# Designing a Minibinder for a Tryptophan Patch on TIM50

A tryptophan on a helix near the end of the target sequence was the landmark of this site, its broad ring lying beside other nonpolar side chains. The target was the FCP1 homology domain of TIM50, a mitochondrial import inner membrane translocase subunit from *Yarrowia lipolytica*.

Target sequence: PYQRPLTLVIALDDLLVHQEWSREHGWRVAKRPGVDYFLGYLGQYYEIVLFSSQYMANCEKLIMKLDPYHAWFSHVLTREHTTYEDGKLVKDLSLMNRDMGKIIIIDPDTGCTMKQPENSIPIEPWKGTPGDKELVKLIPFLEWL

Starting minibinder, 63 residues: MKKLYYVKRGKEGGEEEEEEEELEENIVPFKFYEDDDGNYAILYLDKDITIQEAIKALKEFLQ

Modelled complex:
Amino acid sequence: PYQRPLTLVIALDDLLVHQEWSREHGWRVAKRPGVDYFLGYLGQYYEIVLFSSQYMANCEKLIMKLDPYHAWFSHVLTREHTTYEDGKLVKDLSLMNRDMGKIIIIDPDTGCTMKQPENSIPIEPWKGTPGDKELVKLIPFLEWL
Amino acid sequence: MKKLYYVKRGKEGGEEEEEEEELEENIVPFKFYEDDDGNYAILYLDKDITIQEAIKALKEFLQ
């Protein structure tokens, strides 16, 4: 047990993993460099909530592979927890029953964070490039908060 | 009128000169590398700012 006064809401697709289809291999999933360290380290300071725009049935096995001991994600939210605005699925933080001054969201899809852009940290979507450091670069800032 | 941030830039592996900057006790530096060539920036934030203010400063700094 540790104090977690802040909530960190993070996306799955193109933040922690990248999924691609190929004719030769079908769907393949890659894990962004530094994910295990990011989640394991920041879990000491944050309540980490995974918020995916996918349906739970489509991502459940991937989530279990990412967090097999249920040690990192305090909650998992999926498409049924999004709202629909202007033809887009939106991750509305006001519905999370948390202090808005204590929520941070990281999602490379800026359309889904449109309701609270002031709580959103920008990051480049990860498309499978080896050696990516964008996730790890955020750790000192997030730790300081 | 509180200072939310200001920026200083440099390059890792270049000559480091002694710098005497008088920072107020509540100002905290954050060093960010801008590329793989060792170019960096230091963002100075007032540690008493809100999370939304810190995110705004980071966004303005990185964008």

All structures and changes in binding were computed, and none was checked by experiment.

Initially, binder residues Val28, Phe30, Leu45 and Ile49 gathered around the target's Trp144. The binder's helix laid Ala54 and Leu58 against target Phe141, and Ile51 and Ile55 against target Ile104. Below, every mutation is in the binder, and the partners that binder residues touch belong to the target.

## 1. Lys3→Glu, Ile49→Ser, Ile51→Leu

When these mutations were introduced, the predicted complex was about as tight as before, so the starting design stayed. Leu51, on the helix, kept target Leu6 and Ile104 and added Gly101, Lys102 and Ile103. However, shortening loop residue 49 gave up Trp144, so gains and losses may have cancelled. Position 3 made no lasting contact either way.

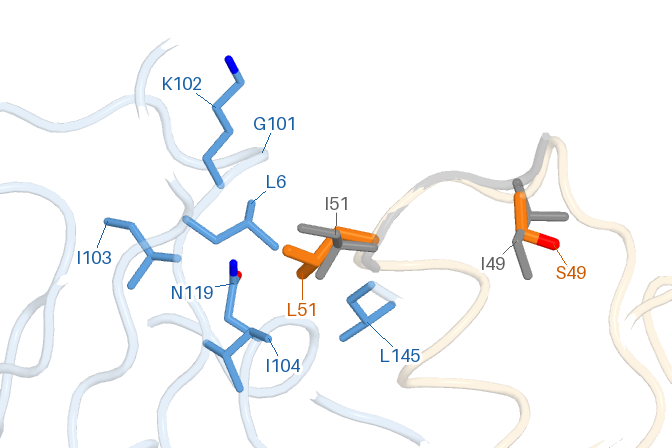
Ile51→Leu and Ile49→Ser near target Leu6 and Ile104, with old side chains gray, new ones orange and target residues blue. Each close-up shows one of several predicted models, with close polar atoms joined by dashes; the discussion ignores those that don't recur across predictions.

## 2. Ile27→Val, Pro29→Ala, Lys31→Phe, Ile51→Leu

Versus the starting design, this mutant was predicted to bind better, and it became the best design so far. Leu51 exchanged target Leu6 for Gly101, Lys102, Ile103 and Leu145 while keeping Ile104. Binder Gln52 moved its hydrogen bond from the Met100 backbone to Asn119. Leucine branches farther from the backbone than isoleucine and may have fitted better, although the three strand mutations, which made no stable contacts, could have helped indirectly.

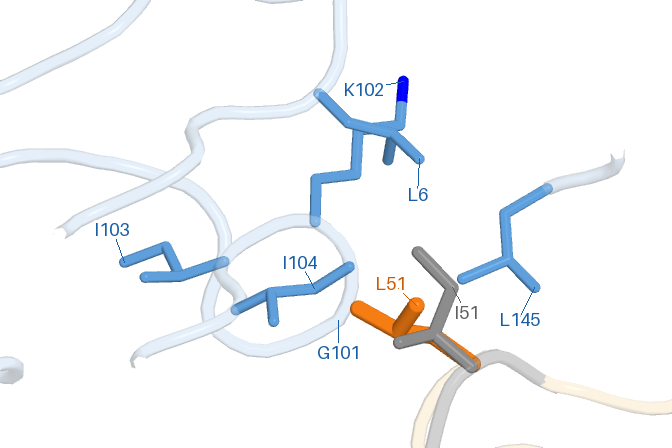
Ile51→Leu among target Leu6, Lys102, Ile104 and Leu145.

## 3. Leu45→Asp, Gln52→Arg, Ala54→Ser, Ile55→His

These four mutations gave a far worse predicted binder, with no reliable bound arrangement. Binder Leu45 had covered Phe141 and Trp144, Ala54 had touched Phe141, and Gln52 and Ile55 had both met Asn119. Burying charged or polar groups against aromatic rings is costly, a plausible explanation that cannot be pinned on one mutation.

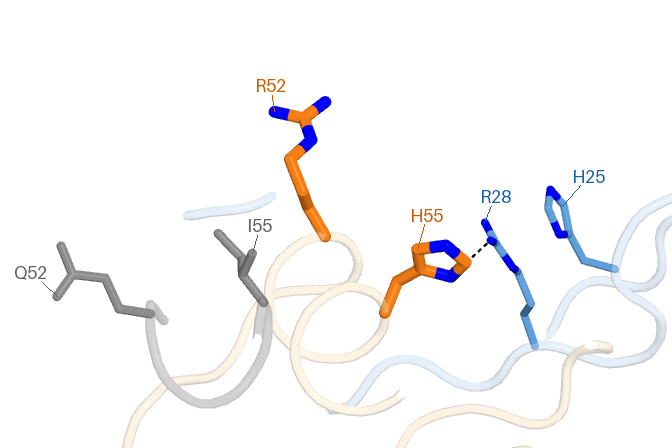
Ile55→His and Gln52→Arg near target His25 and Arg28, with the earlier binder superimposed on the mutant's pose.

## 4. Tyr33→Gln, Asp46→Ile, Gln52→Glu, Leu62→Ala

Once these mutations were made, the binder was expected to hold the target far more loosely, and its placement became uncertain. Binder Tyr33 had rested against Lys137, while Asp46 and Leu62 had only grazed the target. Gln52 had lain against target Glu118, so a glutamate there may have been repelled.

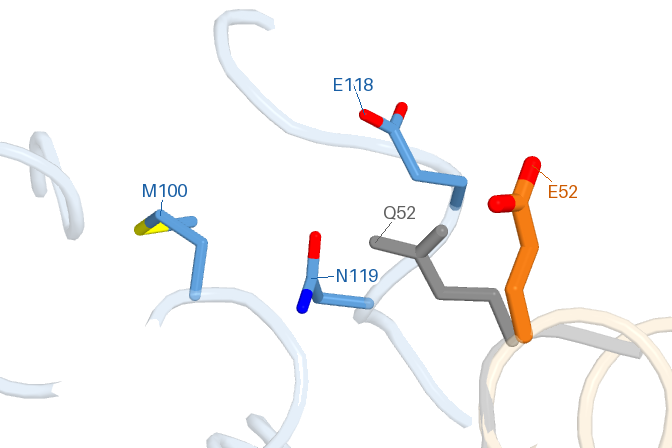
Gln52→Glu beside target Met100, Glu118 and Asn119.

## 5. Tyr33→Pro, Asp46→Pro, Ile49→Ser

This combination appeared beneficial to predicted binding and was carried forward. Pro33 and Ser49 only brushed Lys137 and Trp144, respectively, where their predecessors had packed, and position 46 remained marginal. Binder Ala54, however, gained Trp144. The contacts hardly explained the improvement; proline restricts backbone motion and might have steadied the two strands.

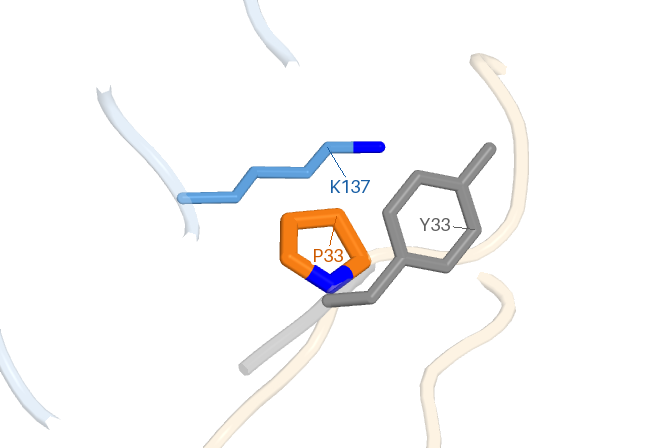
Tyr33→Pro beside target Lys137.

## 6. Leu4→Ile, Tyr6→Glu, Gln52→Lys

When these mutations were introduced, the modelled complex was probably weaker, and they were dropped. Lys52 lost the glutamine's contact with Glu118 and its hydrogen bond to Asn119. Positions 4 and 6 had no regular target partners, but changing them might have disturbed the binder's fold.

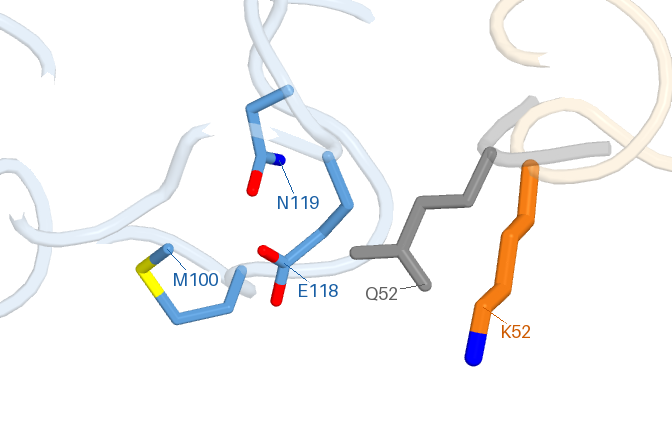
Gln52→Lys near target Met100, Glu118 and Asn119.

## 7. Tyr5→Phe, Ile42→Leu

Versus the best design so far, this mutant was predicted to bind about equally well and was not kept. Both mutations were conservative, and neither the loop position nor the strand position engaged the target. Elsewhere, binder Leu51 gained Gly101 while Ala54 lost Trp144.

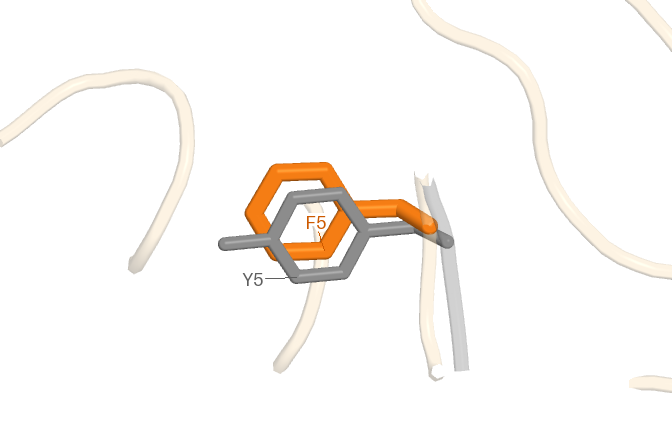
Tyr5→Phe, with no target residue near enough to show.

## 8. Val28→Trp, Gln52→Ala

This pair made a far worse binder in the prediction, without a dependable pose. Val28 had sat on a strand directly against target Trp144, where a second bulky ring may not have fitted. Alanine at 52 also removed the amide that had bonded to Asn119.

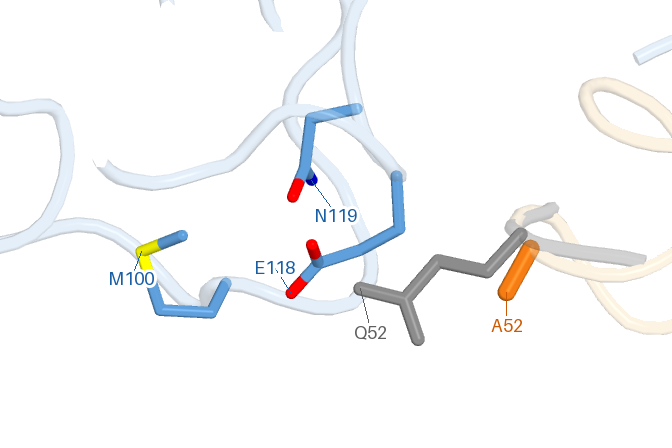
Gln52→Ala beside target Met100, Glu118 and Asn119.

## 9. Asn26→Asp, Gln52→Lys

Once these mutations were made, the binder was predicted to bind slightly more tightly, and both were retained. Loop position 26 made no persistent contact before or after. Lys52 gave up the Asn119 hydrogen bond and only skimmed Glu118, though their opposite charges may have attracted. Since Gln52→Lys also occurred in mutant 6, the accompanying mutations seemed to matter, and lysine alone could not be credited.

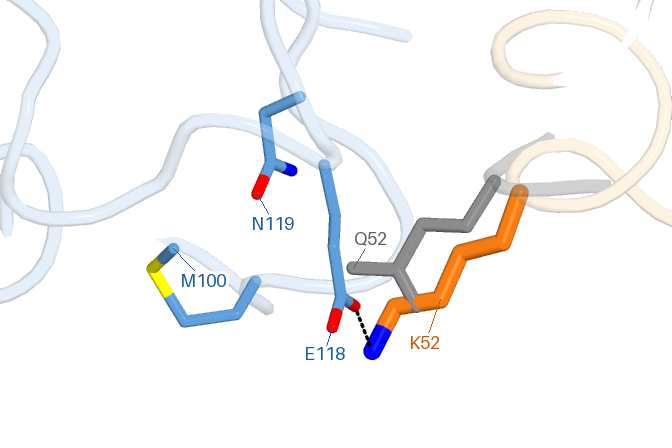
Gln52→Lys with target Met100, Glu118 and Asn119.

## 10. Phe30→Asn, Leu51→Tyr, Lys59→Phe

These mutations appeared highly detrimental to computed binding, leaving no trustworthy pose. Binder Phe30 had spanned Pro140, Phe141 and Trp144, a surface that small, polar asparagine could hardly cover. Tyrosine may also have crowded the space Leu51 had filled, and phenylalanine's side chain could not replace a hydrogen bond from Lys59 to the target's Pro117 backbone.

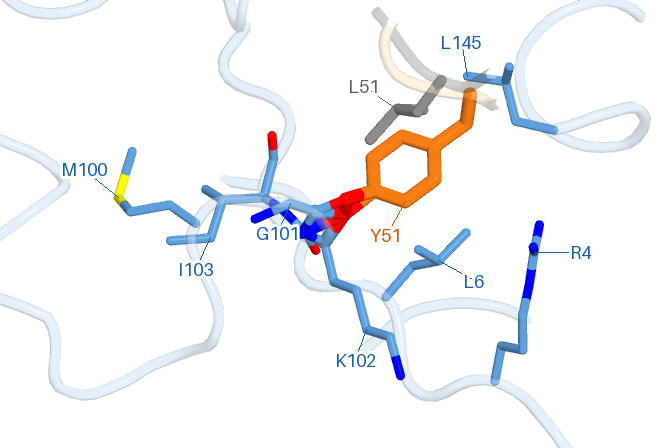
Leu51→Tyr among target Leu6, Gly101, Lys102 and Leu145.

## 11. Glu22→Leu, Phe32→Tyr

When this pair was introduced, the predicted complex was far weaker. Tyr32 lay against Lys137 just as phenylalanine had, and loop position 22 had no stable partner in either form. Binder Leu45 lost Phe141 and Leu51 lost Leu145, suggesting a shifted fit, but the contacts did not account for so large a drop.

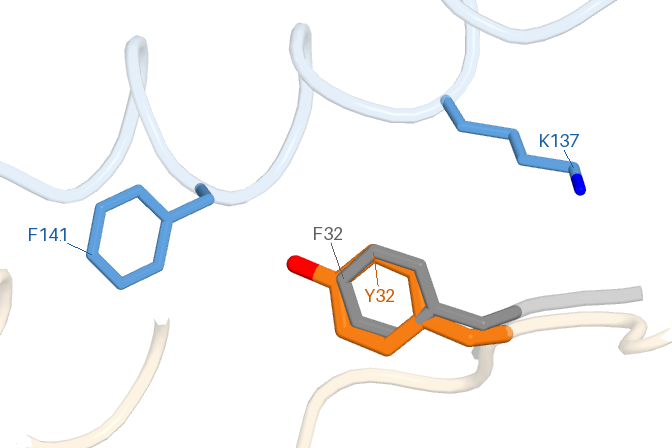
Phe32→Tyr near target Lys137 and Phe141.

## 12. Phe31→Lys, Ser49→Ala, Leu51→Ile, Lys52→Gln

Versus the best design so far, this mutant was computed to bind far worse. Ile51 traded Leu145 for Leu6, and Gln52 recovered its bond to the Met100 backbone; contacts at 31 and 49 were unchanged. On the binder's strands, Phe32 lost its packing against Lys137, Pro33 its backbone hydrogen bond to that residue, and Leu45 its contact with Phe141. The helix may have resettled at the strands' expense.

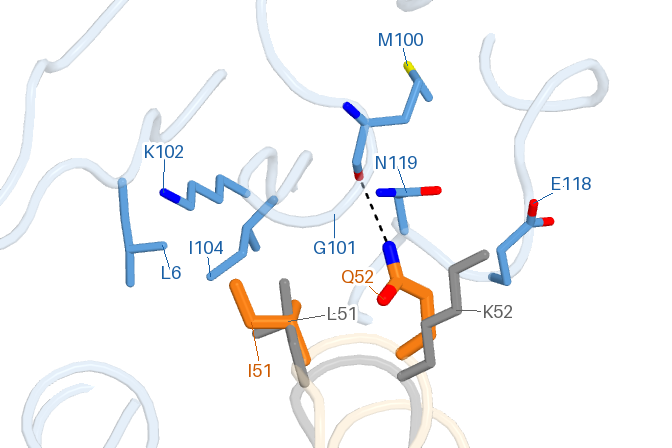
Leu51→Ile and Lys52→Gln near target Leu6, Met100, Ile104 and Glu118.

## 13. Phe31→Arg, Pro33→Tyr

These two strand mutations yielded a worse predicted binder. Tyr33 preserved the backbone hydrogen bond to target Lys137, but neither it nor binder Phe32 packed against that lysine any longer. Lysine's long hydrocarbon stem offers a nonpolar surface that proline may have suited better. Arg31 made no consistent contact, though an indirect effect remained possible.

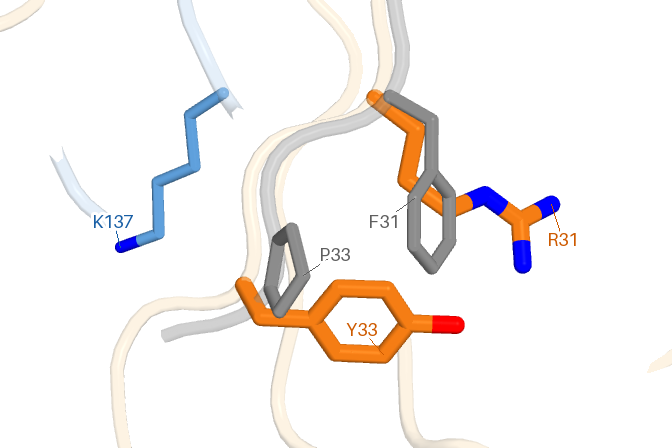
Pro33→Tyr and Phe31→Arg with target Lys137.

## 14. Val28→Asn, Phe32→Trp, Ala54→Trp

Once these mutations were in place, the binder was expected to bind far more loosely and could not be positioned with confidence. Ala54 had nestled against Phe141 and Trp144, probably leaving no room for tryptophan. Asn28 put a polar group where valine had met Trp144, and Trp32 enlarged a side chain that had rested on Lys137.

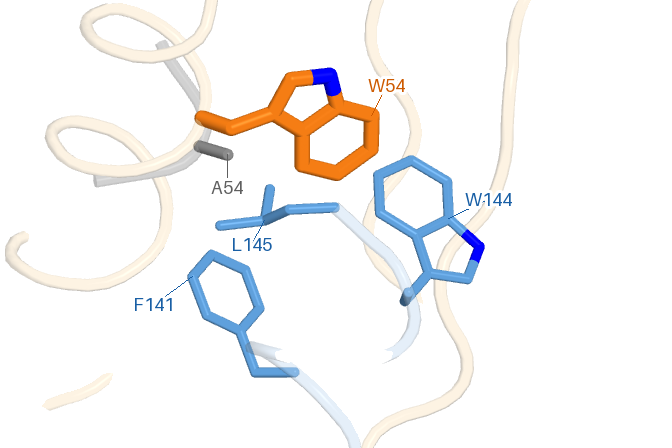
Ala54→Trp beside target Phe141, Trp144 and Leu145.

## 15. Leu51→Phe, Lys52→His, Ile55→Met, Lys59→Met

Together, these helix mutations appeared inconsequential for predicted binding and were not adopted. Phe51 added Leu6 and Gly101, Met55 added Ile104, and His52 lost even the light touch on Glu118. Met59 exchanged the Pro117 hydrogen bond for packing against Glu118 and Ser120. This face seemed tolerant of other nonpolar side chains, but broader contact brought no evident advantage.

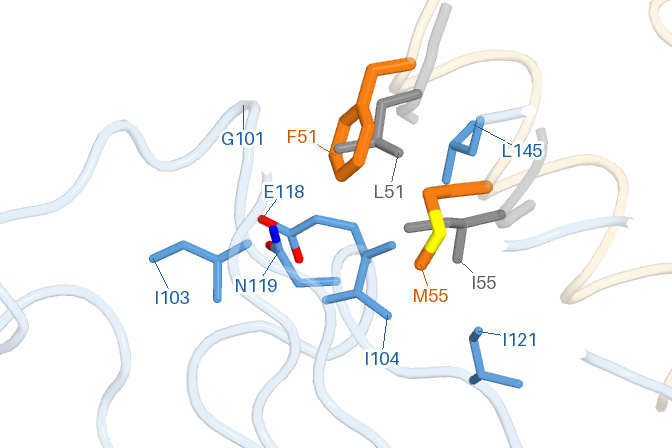
Leu51→Phe and Ile55→Met near target Ile104, Asn119, Ile121 and Leu145.

## 16. Val27→Ile, Pro33→Tyr, Ser49→Ile, Leu51→Ile

When these starting residues were reintroduced, the modelled complex was far weaker. Ile49 regained Trp144, but binder Leu45 and Ala54 both lost it, suggesting competition for the ring. Tyr33 again gave up packing against Lys137, Ile51 swapped Lys102 for Leu6, and position 27 stayed unengaged. New hydrogen bonds elsewhere apparently did not compensate.

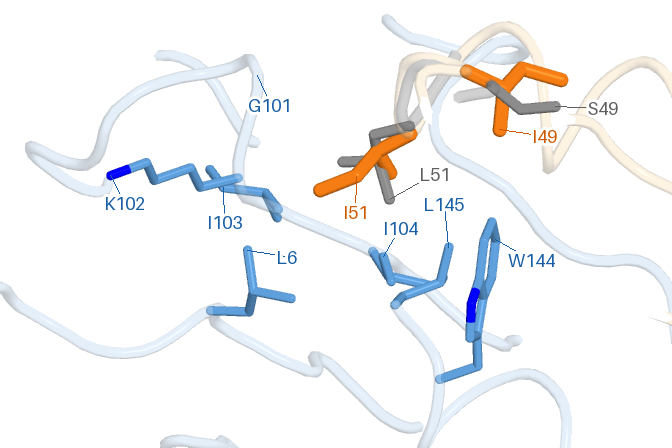
Leu51→Ile and Ser49→Ile near target Leu6, Ile104, Trp144 and Leu145.

## What the target asked of a binder

Mutant 9 was the best overall, predicted to bind far better than the start, with moderate confidence in its interface. It carried Asn26→Asp, Ile27→Val, Pro29→Ala, Lys31→Phe, Tyr33→Pro, Asp46→Pro, Ile49→Ser, Ile51→Leu and Gln52→Lys.

Final sequence: MKKLYYVKRGKEGGEEEEEEEELEEDVVAFFFPEDDDGNYAILYLPKDSTLKEAIKALKEFLQ

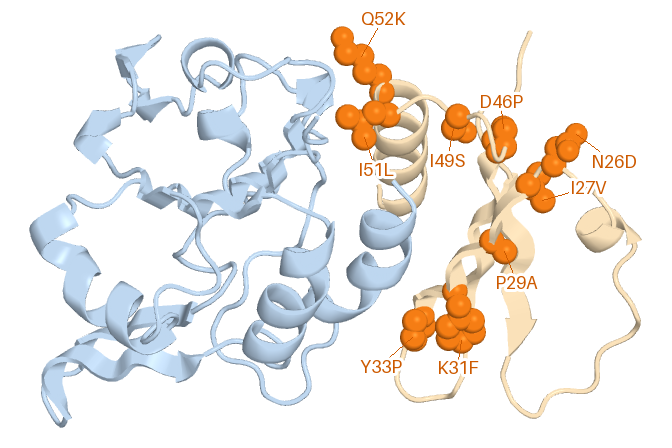
The final complex, with the target pale blue, the binder pale orange and side chains that differ from the start as orange spheres.

The predictions favored a close-fitting nonpolar cover for target Trp144 and Phe141: compact Val28, aromatic Phe30, aliphatic Leu45 and Leu58, and small Ala54. On the helix, they favored leucine at 51 against target Lys102, Ile104 and Leu145, and a nonpolar residue at 55 against Ile121. Binder Lys59 and Leu62 met target Pro122, while Phe32 and Pro33 held target Lys137. Position 52 accepted glutamine, lysine or histidine, depending on context.

The combinations to avoid put polar groups on the aromatic patch, placed tryptophan at 28 or 54, or restored Tyr33 or Ile51. Because every mutant carried several mutations, these preferences remained inferences about individual positions.